# Side-chain replacements in a minibinder against a DUF1090 protein

The target, a DUF1090 domain-containing protein from Luteibacter anthropi, has the sequence: MMFALIVASSAATAQSGGCDAKRQVIEGEIAYARAHANPARVQGLQRALAEVEAHCTDESLRSDAAKKISKAQDKLAKKQLDLKEARDQGKSPEKITERQRKVDDAHAELEQAIMDAK

The starting design, a three-helix minibinder of 68 residues, is: MSEERRRLIEELRELMARLTDLAAEKGVNSPRLRKVRRRAEDAFRGGASEEEIRKAIQRAERILFEIA

Folding the sequences together gives this model.
Amino acid sequence: MMFALIVASSAATAQSGGCDAKRQVIEGEIAYARAHANPARVQGLQRALAEVEAHCTDESLRSDAAKKISKAQDKLAKKQLDLKEARDQGKSPEKITERQRKVDDAHAELEQAIMDAK
Amino acid sequence: MSEERRRLIEELRELMARLTDLAAEKGVNSPRLRKVRRRAEDAFRGGASEEEIRKAIQRAERILFEIA
Repeated sequence: MMFALIVASSAATAQSGGCDAKRQVIEGEIAYARAHANPARVQGLQRALAEVEAHCTDESLRSDAAKKISKAQDKLAKKQLDLKEARDQGKSPEKITERQRKVDDAHAELEQAIMDAK
Repeated sequence: MSEERRRLIEELRELMARLTDLAAEKGVNSPRLRKVRRRAEDAFRGGASEEEIRKAIQRAERILFEIA
């Protein structure tokens, strides 16, 4: 007679270990802000916590991780193209060095995005 | 330095400590993290306005949630 309640509880297991970790970090920040009498920060953190509770799932984390990787790949490709164009146009060594630095930063951002997805 | 600025500097210092600990736990050393660390260091040296310190706090918080 009460079987419907069991199904509803089981269906709510969209939360993951990754979502639990995000919630725990935000809850720790709330506790810190309360201990330091910072009510404006508590309010902002409670809003962030509500967003995690409402929207964080294993699927959303996987989707966000994939989007970050795709965005970083696109940024790297653009910076590589900018470097190639600067070389083809005979830009100064200073301009070439600046473009190379932007490529290196984009590559490091991609590596970090891949690591964060693990 | 004003009383509010001193409070913001203390908040940023303590937040950066928590971010550094989490980043070490997660194995994170991204360009964004290094940039926010440099901005915090500038603020600690007295080179930042209250607005800049508030922005540094916001940026550090965003990174903290992203790597959590």

The site is mostly helical. On the target, Val25, Ile26 and Leu45 offer a hydrophobic patch, accompanied by Lys22, Glu29, Tyr32 and Arg41, while Gln112 lies in a region near the C-terminus. The binder presents its first and third helices to the former group, and the loop after its first helix to the latter.

All structures and effects on binding described here are computed, resting on a prediction model's assessment of the interface rather than on measurement. Each variant is compared with the reference, the best design up to that point. Replaced residues always belong to the binder.

## 1. Ile63 to Leu, Leu64 to Ile, Phe65 to Ala

All three positions lie in the third helix. Ile63 has no lasting target contact, Leu64 rests against target Val25 and Glu29, and Phe65 covers target Ile26 and Leu45 while its backbone hydrogen-bonds to Lys22.

The variant ranks far worse and is discarded. It cannot be placed reliably on the target. Removing the ring while reshaping its neighbour may leave the hydrophobic patch poorly covered in this setting.

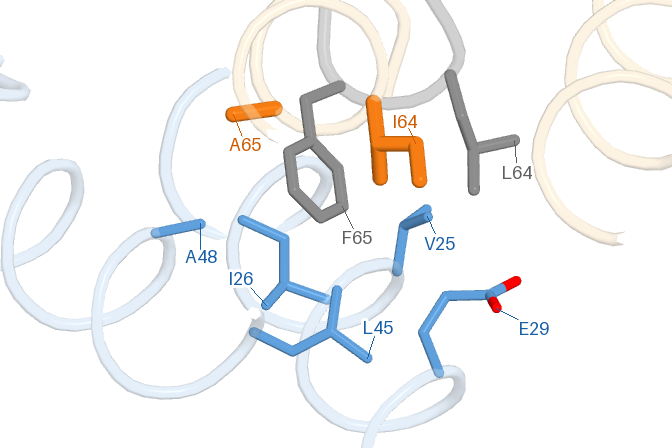
Phe65 to Ala and Leu64 to Ile beside target Val25, Ile26 and Leu45, with old side chains in gray, new ones in orange and target residues in blue. Throughout, dashed lines are the polar contacts of just the one model drawn; some don't hold up in repeat predictions, and the text doesn't count them.

## 2. Glu14 to Gly, Phe65 to Tyr, Ala68 to Glu

Glu14, in the first helix, lies against target Tyr32 and hydrogen-bonds to it. Phe65 covers the hydrophobic patch, and the terminal Ala68 touches target Lys22 and Val25.

Predicted affinity decreases sharply, so the starting design remains the reference. No dependable binding mode emerges. Glycine forfeits the hydrogen bond and tends to weaken helices, while the other replacements bring polar groups toward nonpolar surface; any of these could contribute.

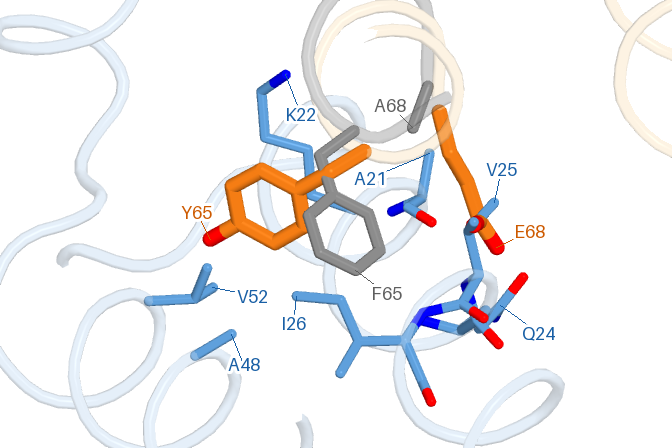
Phe65 to Tyr and Ala68 to Glu near target Lys22, Val25 and Ile26, with the variant superimposed on the earlier pose.

## 3. Glu11 to Lys, Glu14 to Phe, Ser30 to Asp

In the first helix, Glu11 forms a salt bridge with target Arg41 and Glu14 bonds to target Tyr32. Ser30, in the loop, sits against target Gln112.

This variant ranks far lower and is set aside. Its position on the target is uncertain. Plausibly, lysine turns attraction to Arg41 into repulsion, and phenylalanine cannot maintain the hydrogen bond to Tyr32.

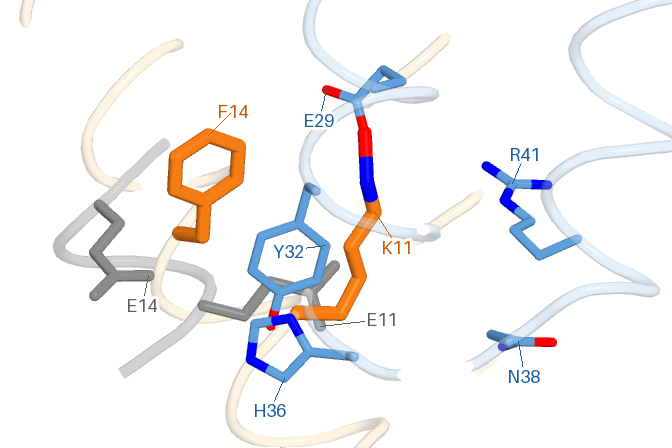
Glu11 to Lys and Glu14 to Phe near target Tyr32 and Arg41.

## 4. Leu15 to Asp, Glu61 to Pro, Phe65 to Ala

Leu15, in the first helix, only grazes target Glu29 and Arg41. In the third helix, Glu61 pairs with that arginine and Phe65 covers target Ile26 and Leu45.

Predicted affinity increases greatly, and the variant becomes the reference. The binder shifts: Asp15 now forms the salt bridge to target Arg41, Pro61 settles against Gly44 and Leu45, and Ala65 retains contact with Ile26 and the backbone bond to Lys22. Binder Leu22 reaches target Val25, although Glu11 loses its salt bridge and Val28 and Pro31 lose their contacts.

The replacements appear complementary, with aspartate taking over the charge pairing and proline covering surface vacated by the ring. That could explain why Ala65 fares differently here than in variant 1.

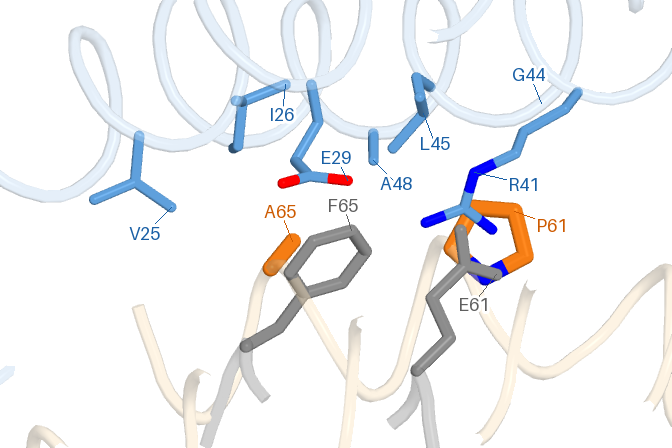
Phe65 to Ala and Glu61 to Pro beside target Ile26, Arg41, Gly44 and Leu45.

## 5. Ser30 to Thr, Pro31 to Gln, Val36 to Gly

Ser30 brushes target Asp116. Pro31 and Val36, both in the second helix, have no persistent partner on the target.

The result ranks far worse, leaving variant 4 as the reference. The complex is no longer predicted with confidence, which the sparse contacts of these residues do not explain.

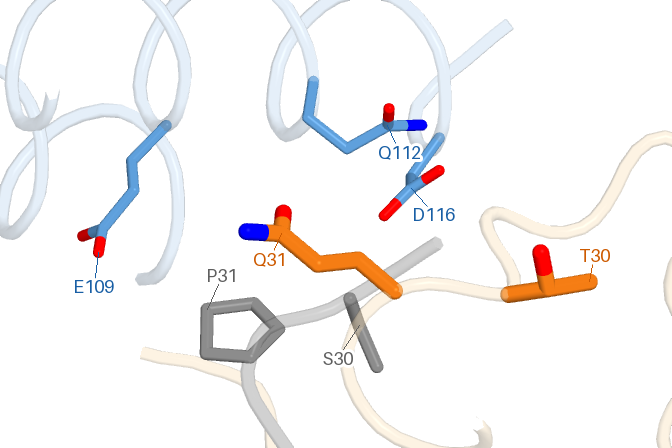
Pro31 to Gln and Ser30 to Thr near target Glu109, Gln112 and Asp116, with the variant overlaid on the earlier pose.

## 6. Thr20 to Asp, Ser30 to Thr, Arg62 to Gln

Thr20 in the first helix and Arg62 in the third make no sustained target contact, and Ser30 lies at the margin of target Asp116.

The variant ranks better and is carried forward. The new side chains are no more engaged than the old, but nearby residues gain contacts. Binder Val28 rests on target Asp116, Asn29 forms a backbone hydrogen bond with that residue, and binder Glu66 pairs with target Lys68. The benefit seems indirect, perhaps through the positioning of the loop and third helix.

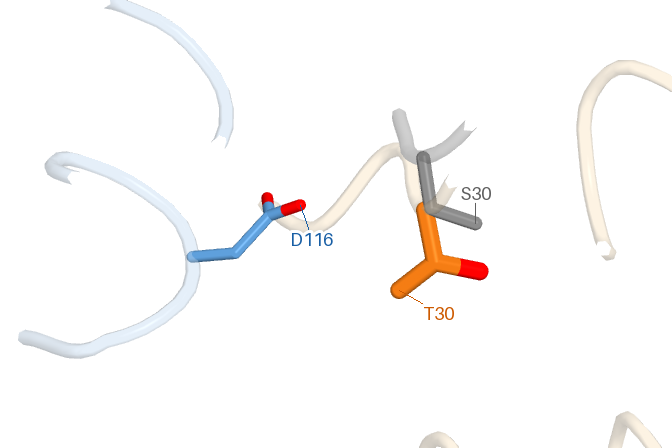
Ser30 to Thr beside target Asp116.

## 7. Glu11 to Asp, Glu66 to Lys

Glu11 now only skims target Asn38 and Ala40. Glu66, in the third helix, has the salt bridge to target Lys68 and a backbone hydrogen bond to target Lys22.

Predicted affinity decreases, and variant 6 stays the reference. Asp11 remains peripheral, while Lys66 keeps the backbone bond but loses the salt bridge. Binder Val28 and Asn29 also lose their hold on the target. Charge reversal between target lysines is a likely cause, though Asp11 may contribute.

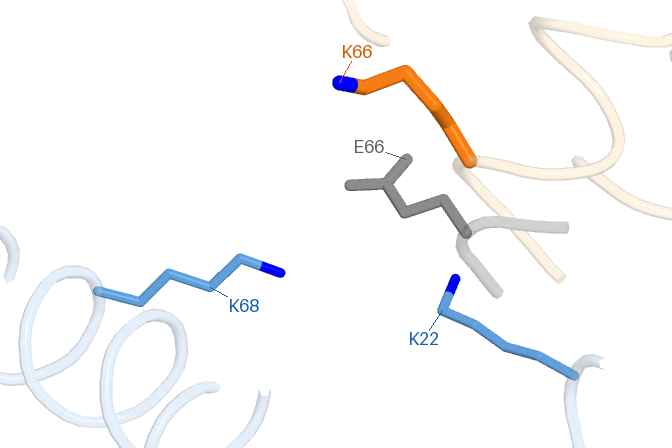
Glu66 to Lys near target Lys22 and Lys68.

## 8. Arg5 to Glu, Asp15 to Leu, Pro61 to Glu

Arg5, early in the first helix, has no stable target contact. Asp15 pairs with target Arg41, and Pro61 lies on target Gly44 and Leu45.

The variant ranks much lower and is dropped. No reliable pose is found. Restoring the original residues at 15 and 61 probably removes the interactions that compensate for the absence of Phe65.

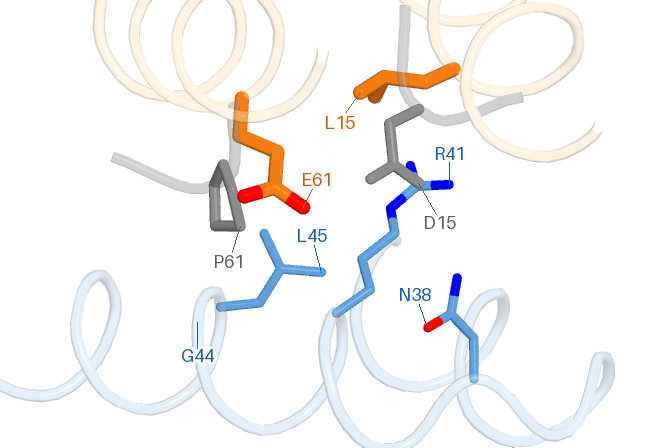
Pro61 to Glu and Asp15 to Leu near target Arg41, Gly44 and Leu45.

## 9. Asp15 to Glu, Asn29 to Lys, Leu64 to Phe

Asp15 engages target Arg41, and Leu64 leans on target Glu29. In the loop, Asn29 touches target Gln112 and makes the backbone bond to Asp116.

A large decrease in predicted affinity follows, and the reference is unchanged. Glu15 preserves the salt bridge and Phe64 reaches target Val25 as well as Glu29, but Lys29 disengages. Binder Leu22, Val28 and Glu66 lose contacts, and binder Arg18 presses against the like-charged target Arg41. The larger side chains may disturb the overall fit; keeping the salt bridge at 15 is not enough.

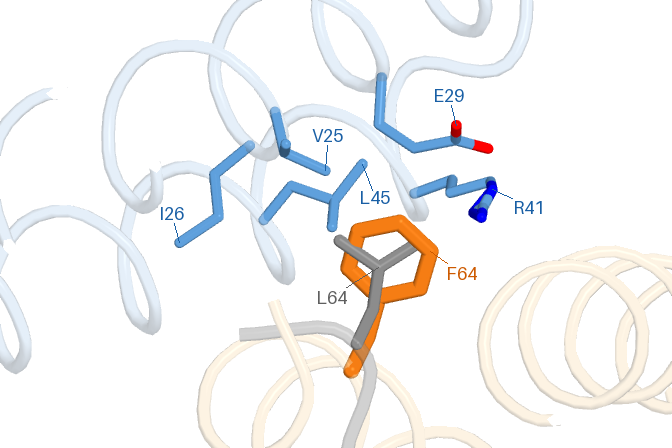
Leu64 to Phe among target Val25, Ile26, Glu29 and Leu45.

## 10. Asp15 to Tyr, Arg18 to Met, Ala65 to Phe

Asp15 and Arg18, in the first helix, form salt bridges with target Arg41 and Glu29 respectively, and Arg18 also lies along target Tyr32. Ala65 touches target Ile26 and bonds through its backbone to Lys22.

The variant ranks far worse and is not retained. Its placement is unresolved. Neutral side chains cannot sustain either salt bridge, and the shifted binder may no longer have room for the original ring at 65.

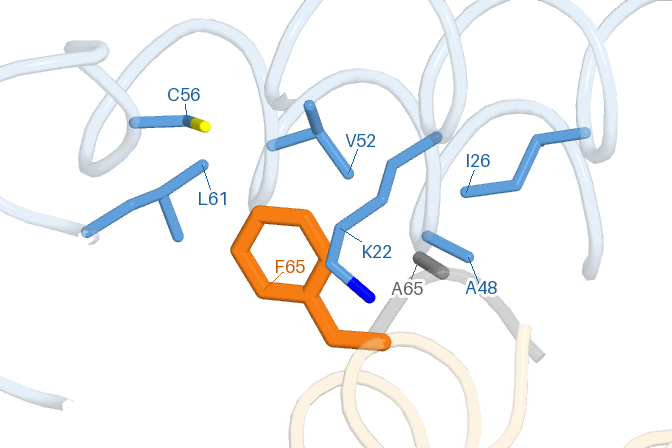
Ala65 to Phe near target Lys22, Ile26, Ala48 and Val52.

## 11. Glu11 to Arg, Leu64 to Glu, Ala65 to Leu

Glu11 is at the fringe of target Asn38 and Ala40, Leu64 contacts target Glu29, and Ala65 sits by target Lys22 and Ile26.

Predicted affinity decreases steeply, so variant 6 is kept. The binder moves, with Arg11 bonding to the backbone of target His36 and Ala37, and Glu64 pairing with target Arg41. Leu65 touches Ile26 but lacks the bond to Lys22. Binder Asp15 loses target Arg41, and Arg18 leaves target Tyr32. The new polar contacts apparently fail to repay those they displace.

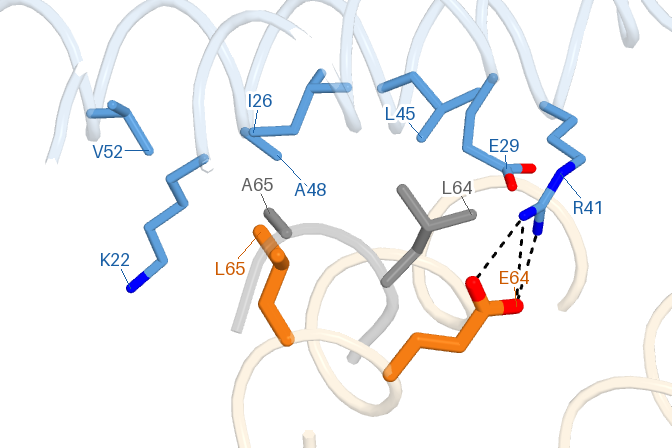
Ala65 to Leu and Leu64 to Glu near target Ile26, Glu29, Arg41 and Leu45.

## 12. Pro31 to Gln, Val36 to Gly

Pro31, at the start of the second helix, makes only glancing contact with target Glu109. Val36 has no consistent target partner.

This variant ranks higher and becomes the reference. Gln31 hydrogen-bonds to target Glu109, which proline's side chain cannot do, while Gly36 stays out of contact. Binder Leu64 takes over target Ile26 from Ala65, and binder Arg18 comes close to target Arg41.

The new hydrogen bond is a plausible source of the gain, but context matters. This sequence differs from the low-ranking variant 5 only by Asp20 and Gln62, and the contacts do not show why those matter so much.

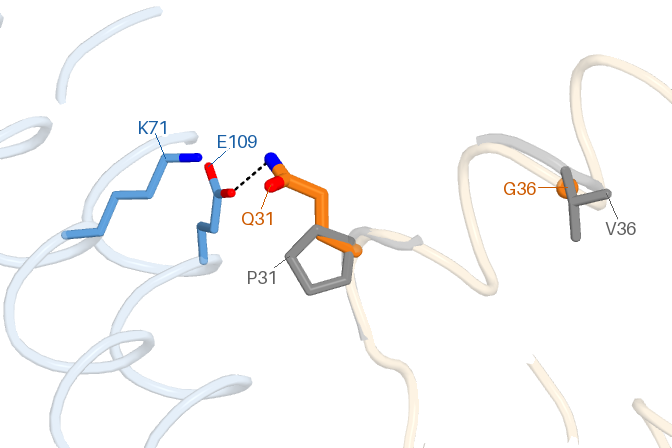
Pro31 to Gln and Val36 to Gly, with target Lys71 and Glu109.

## 13. Arg18 to Phe, Leu64 to Phe

Arg18 pairs with target Glu29 and lies along Tyr32, though near the like charge of Arg41. Leu64 fits against target Ile26 and Glu29.

The double replacement ranks far lower and is abandoned. It yields no trustworthy pose. Any relief of repulsion seems outweighed by losing the salt bridge, crowding aromatic rings around target Glu29, or both.

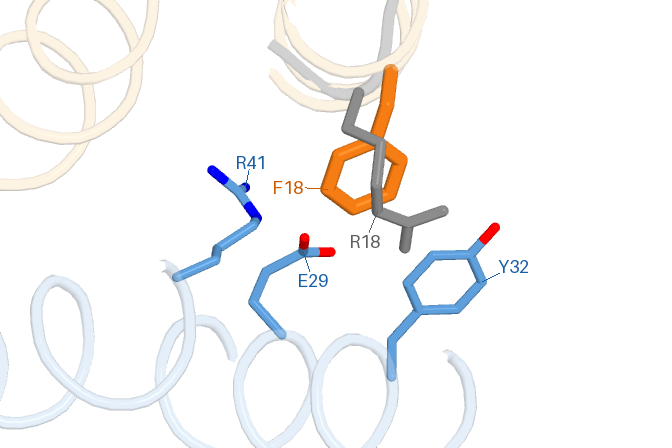
Arg18 to Phe near target Glu29, Tyr32 and Arg41, with the variant superimposed on the earlier pose.

## 14. Arg18 to Ser, Glu66 to Asn, Ala68 to Leu

Arg18 engages target Glu29 and Tyr32, Glu66 engages target Lys22 and Lys68, and Ala68 nestles against target Lys22 and Val25.

Predicted affinity decreases markedly, and variant 12 remains the reference. The binder adopts a different pose, in which Ser18 is detached, Asn66 only brushes target Lys22 and Asp64, and Leu68 lies on target Ile26 and Glu29. The lost salt bridges may have held the earlier orientation, and leucine may be too large for alanine's place.

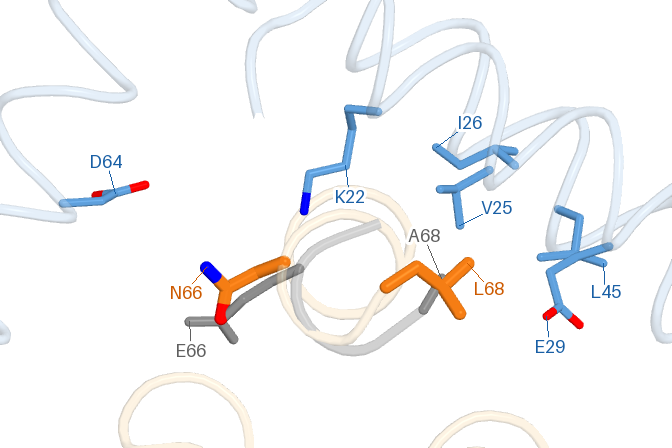
Ala68 to Leu and Glu66 to Asn near target Lys22, Ile26, Glu29 and Asp64, with the old binder overlaid on the new pose.

## 15. Glu11 to Asp, Val28 to Glu

Glu11 scarcely reaches target Asn38, while Val28, in the loop, rests against target Asp116.

The variant ranks far worse and is rejected. Asp11 stays marginal and Glu28 finds no steady partner. Binder Asn29 releases target Gln112 and Asp116, and Leu64 leaves target Ile26. Repulsion between Glu28 and target Asp116 could dislodge the loop, although variant 7 also carries Asp11 and loses the same loop contacts.

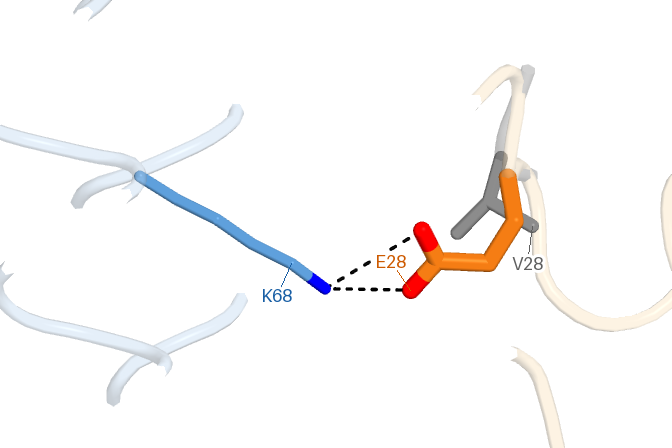
Val28 to Glu and target Lys68, with the old binder superimposed on the new pose.

## 16. Asp15 to Leu, Thr30 to Ser, Pro61 to Glu

Asp15 pairs with target Arg41, Thr30 lightly touches target Lys68 and Asp116, and Pro61 covers target Gly44 and Leu45.

Returning these positions to their starting residues greatly decreases predicted affinity, and the reference stands. Leu15 touches target Arg41, and Glu61 meets Arg41 and Gly44, but neither forms a salt bridge. Ser30 remains marginal. Binder Glu11 and Ala68 gain backbone hydrogen bonds, while Val28 and Leu64 lose target Asp116 and Ile26 respectively. Lost charge pairing and poorer hydrophobic cover probably account for the decline.

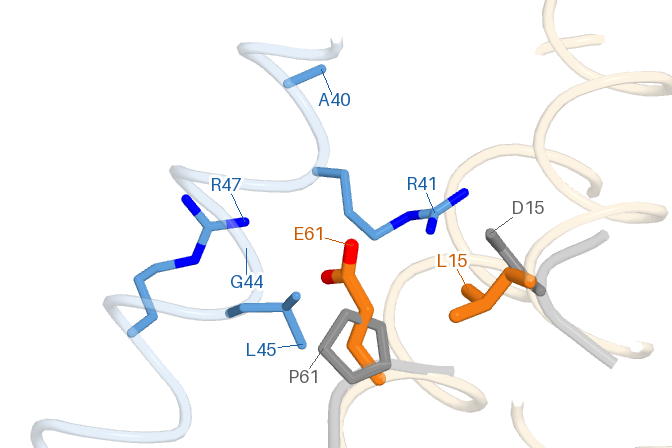
Pro61 to Glu and Asp15 to Leu beside target Arg41, Gly44 and Leu45.

## 17. Asp15 to Leu, Pro61 to Glu, Ala65 to Arg

Asp15 holds target Arg41, Pro61 lies over target Gly44 and Leu45, and the backbone of Ala65 bonds to target Lys22.

The variant ranks far lower and is not adopted. Its binding mode is indeterminate. The likely costs at 15 and 61 recur, and arginine adds a long, charged side chain beside the hydrophobic patch.

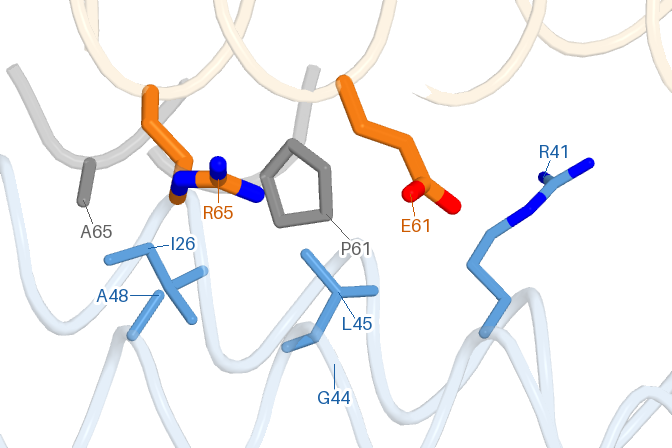
Pro61 to Glu and Ala65 to Arg near target Ile26, Arg41, Leu45 and Ala48.

## The final design and what the target favors

Variant 12 is the best design, ranking far better than the start with a confidently predicted interface. It combines the replacements of variants 4, 6 and 12, and its sequence is: MSEERRRLIEELREDMARLDDLAAEKGVNTQRLRKGRRRAEDAFRGGASEEEIRKAIQRAPQILAEIA

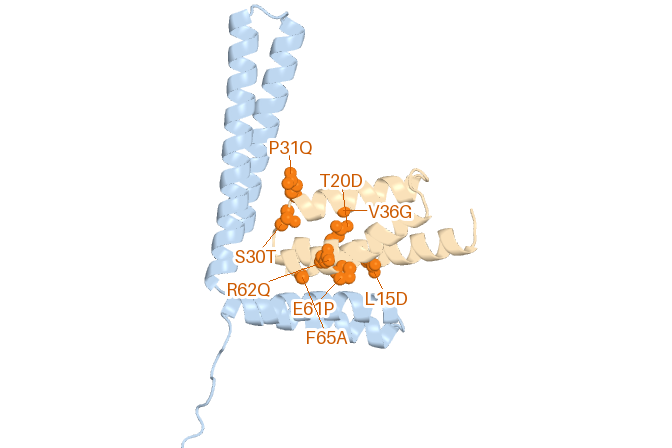
The whole final complex, with the target in pale blue, the binder in pale orange and side chains that differ from the start as orange spheres.

The predictions favor compact nonpolar side chains over the target's hydrophobic patch: binder Pro61 on Gly44 and Leu45, Leu64 on Ile26, and Leu22 and Ala68 on Val25. A small Ala65 suits this arrangement, with backbone bonds from positions 65 and 66 securing target Lys22.

Around the patch, they favor complementary polar groups. Binder Asp15 pairs with target Arg41, Arg18 with Glu29 and Glu66 with Lys68, while Glu14 hydrogen-bonds to Tyr32. In the target's C-terminal region, binder Val28 and Asn29 hold Asp116, Asn29 also touches Gln112, and a hydrogen-bonding Gln31 and basic Arg34 meet Glu109.

The predictions disfavor removing the charges at binder positions 15, 18 and 66, restoring Leu15 and Glu61 together, placing an acid at 28, and adding bulk at 64, 65 or 68. Because every variant combines replacements, these preferences are inferred from groups, and they can depend on residues such as Asp20 and Gln62 that make no steady contact with the target.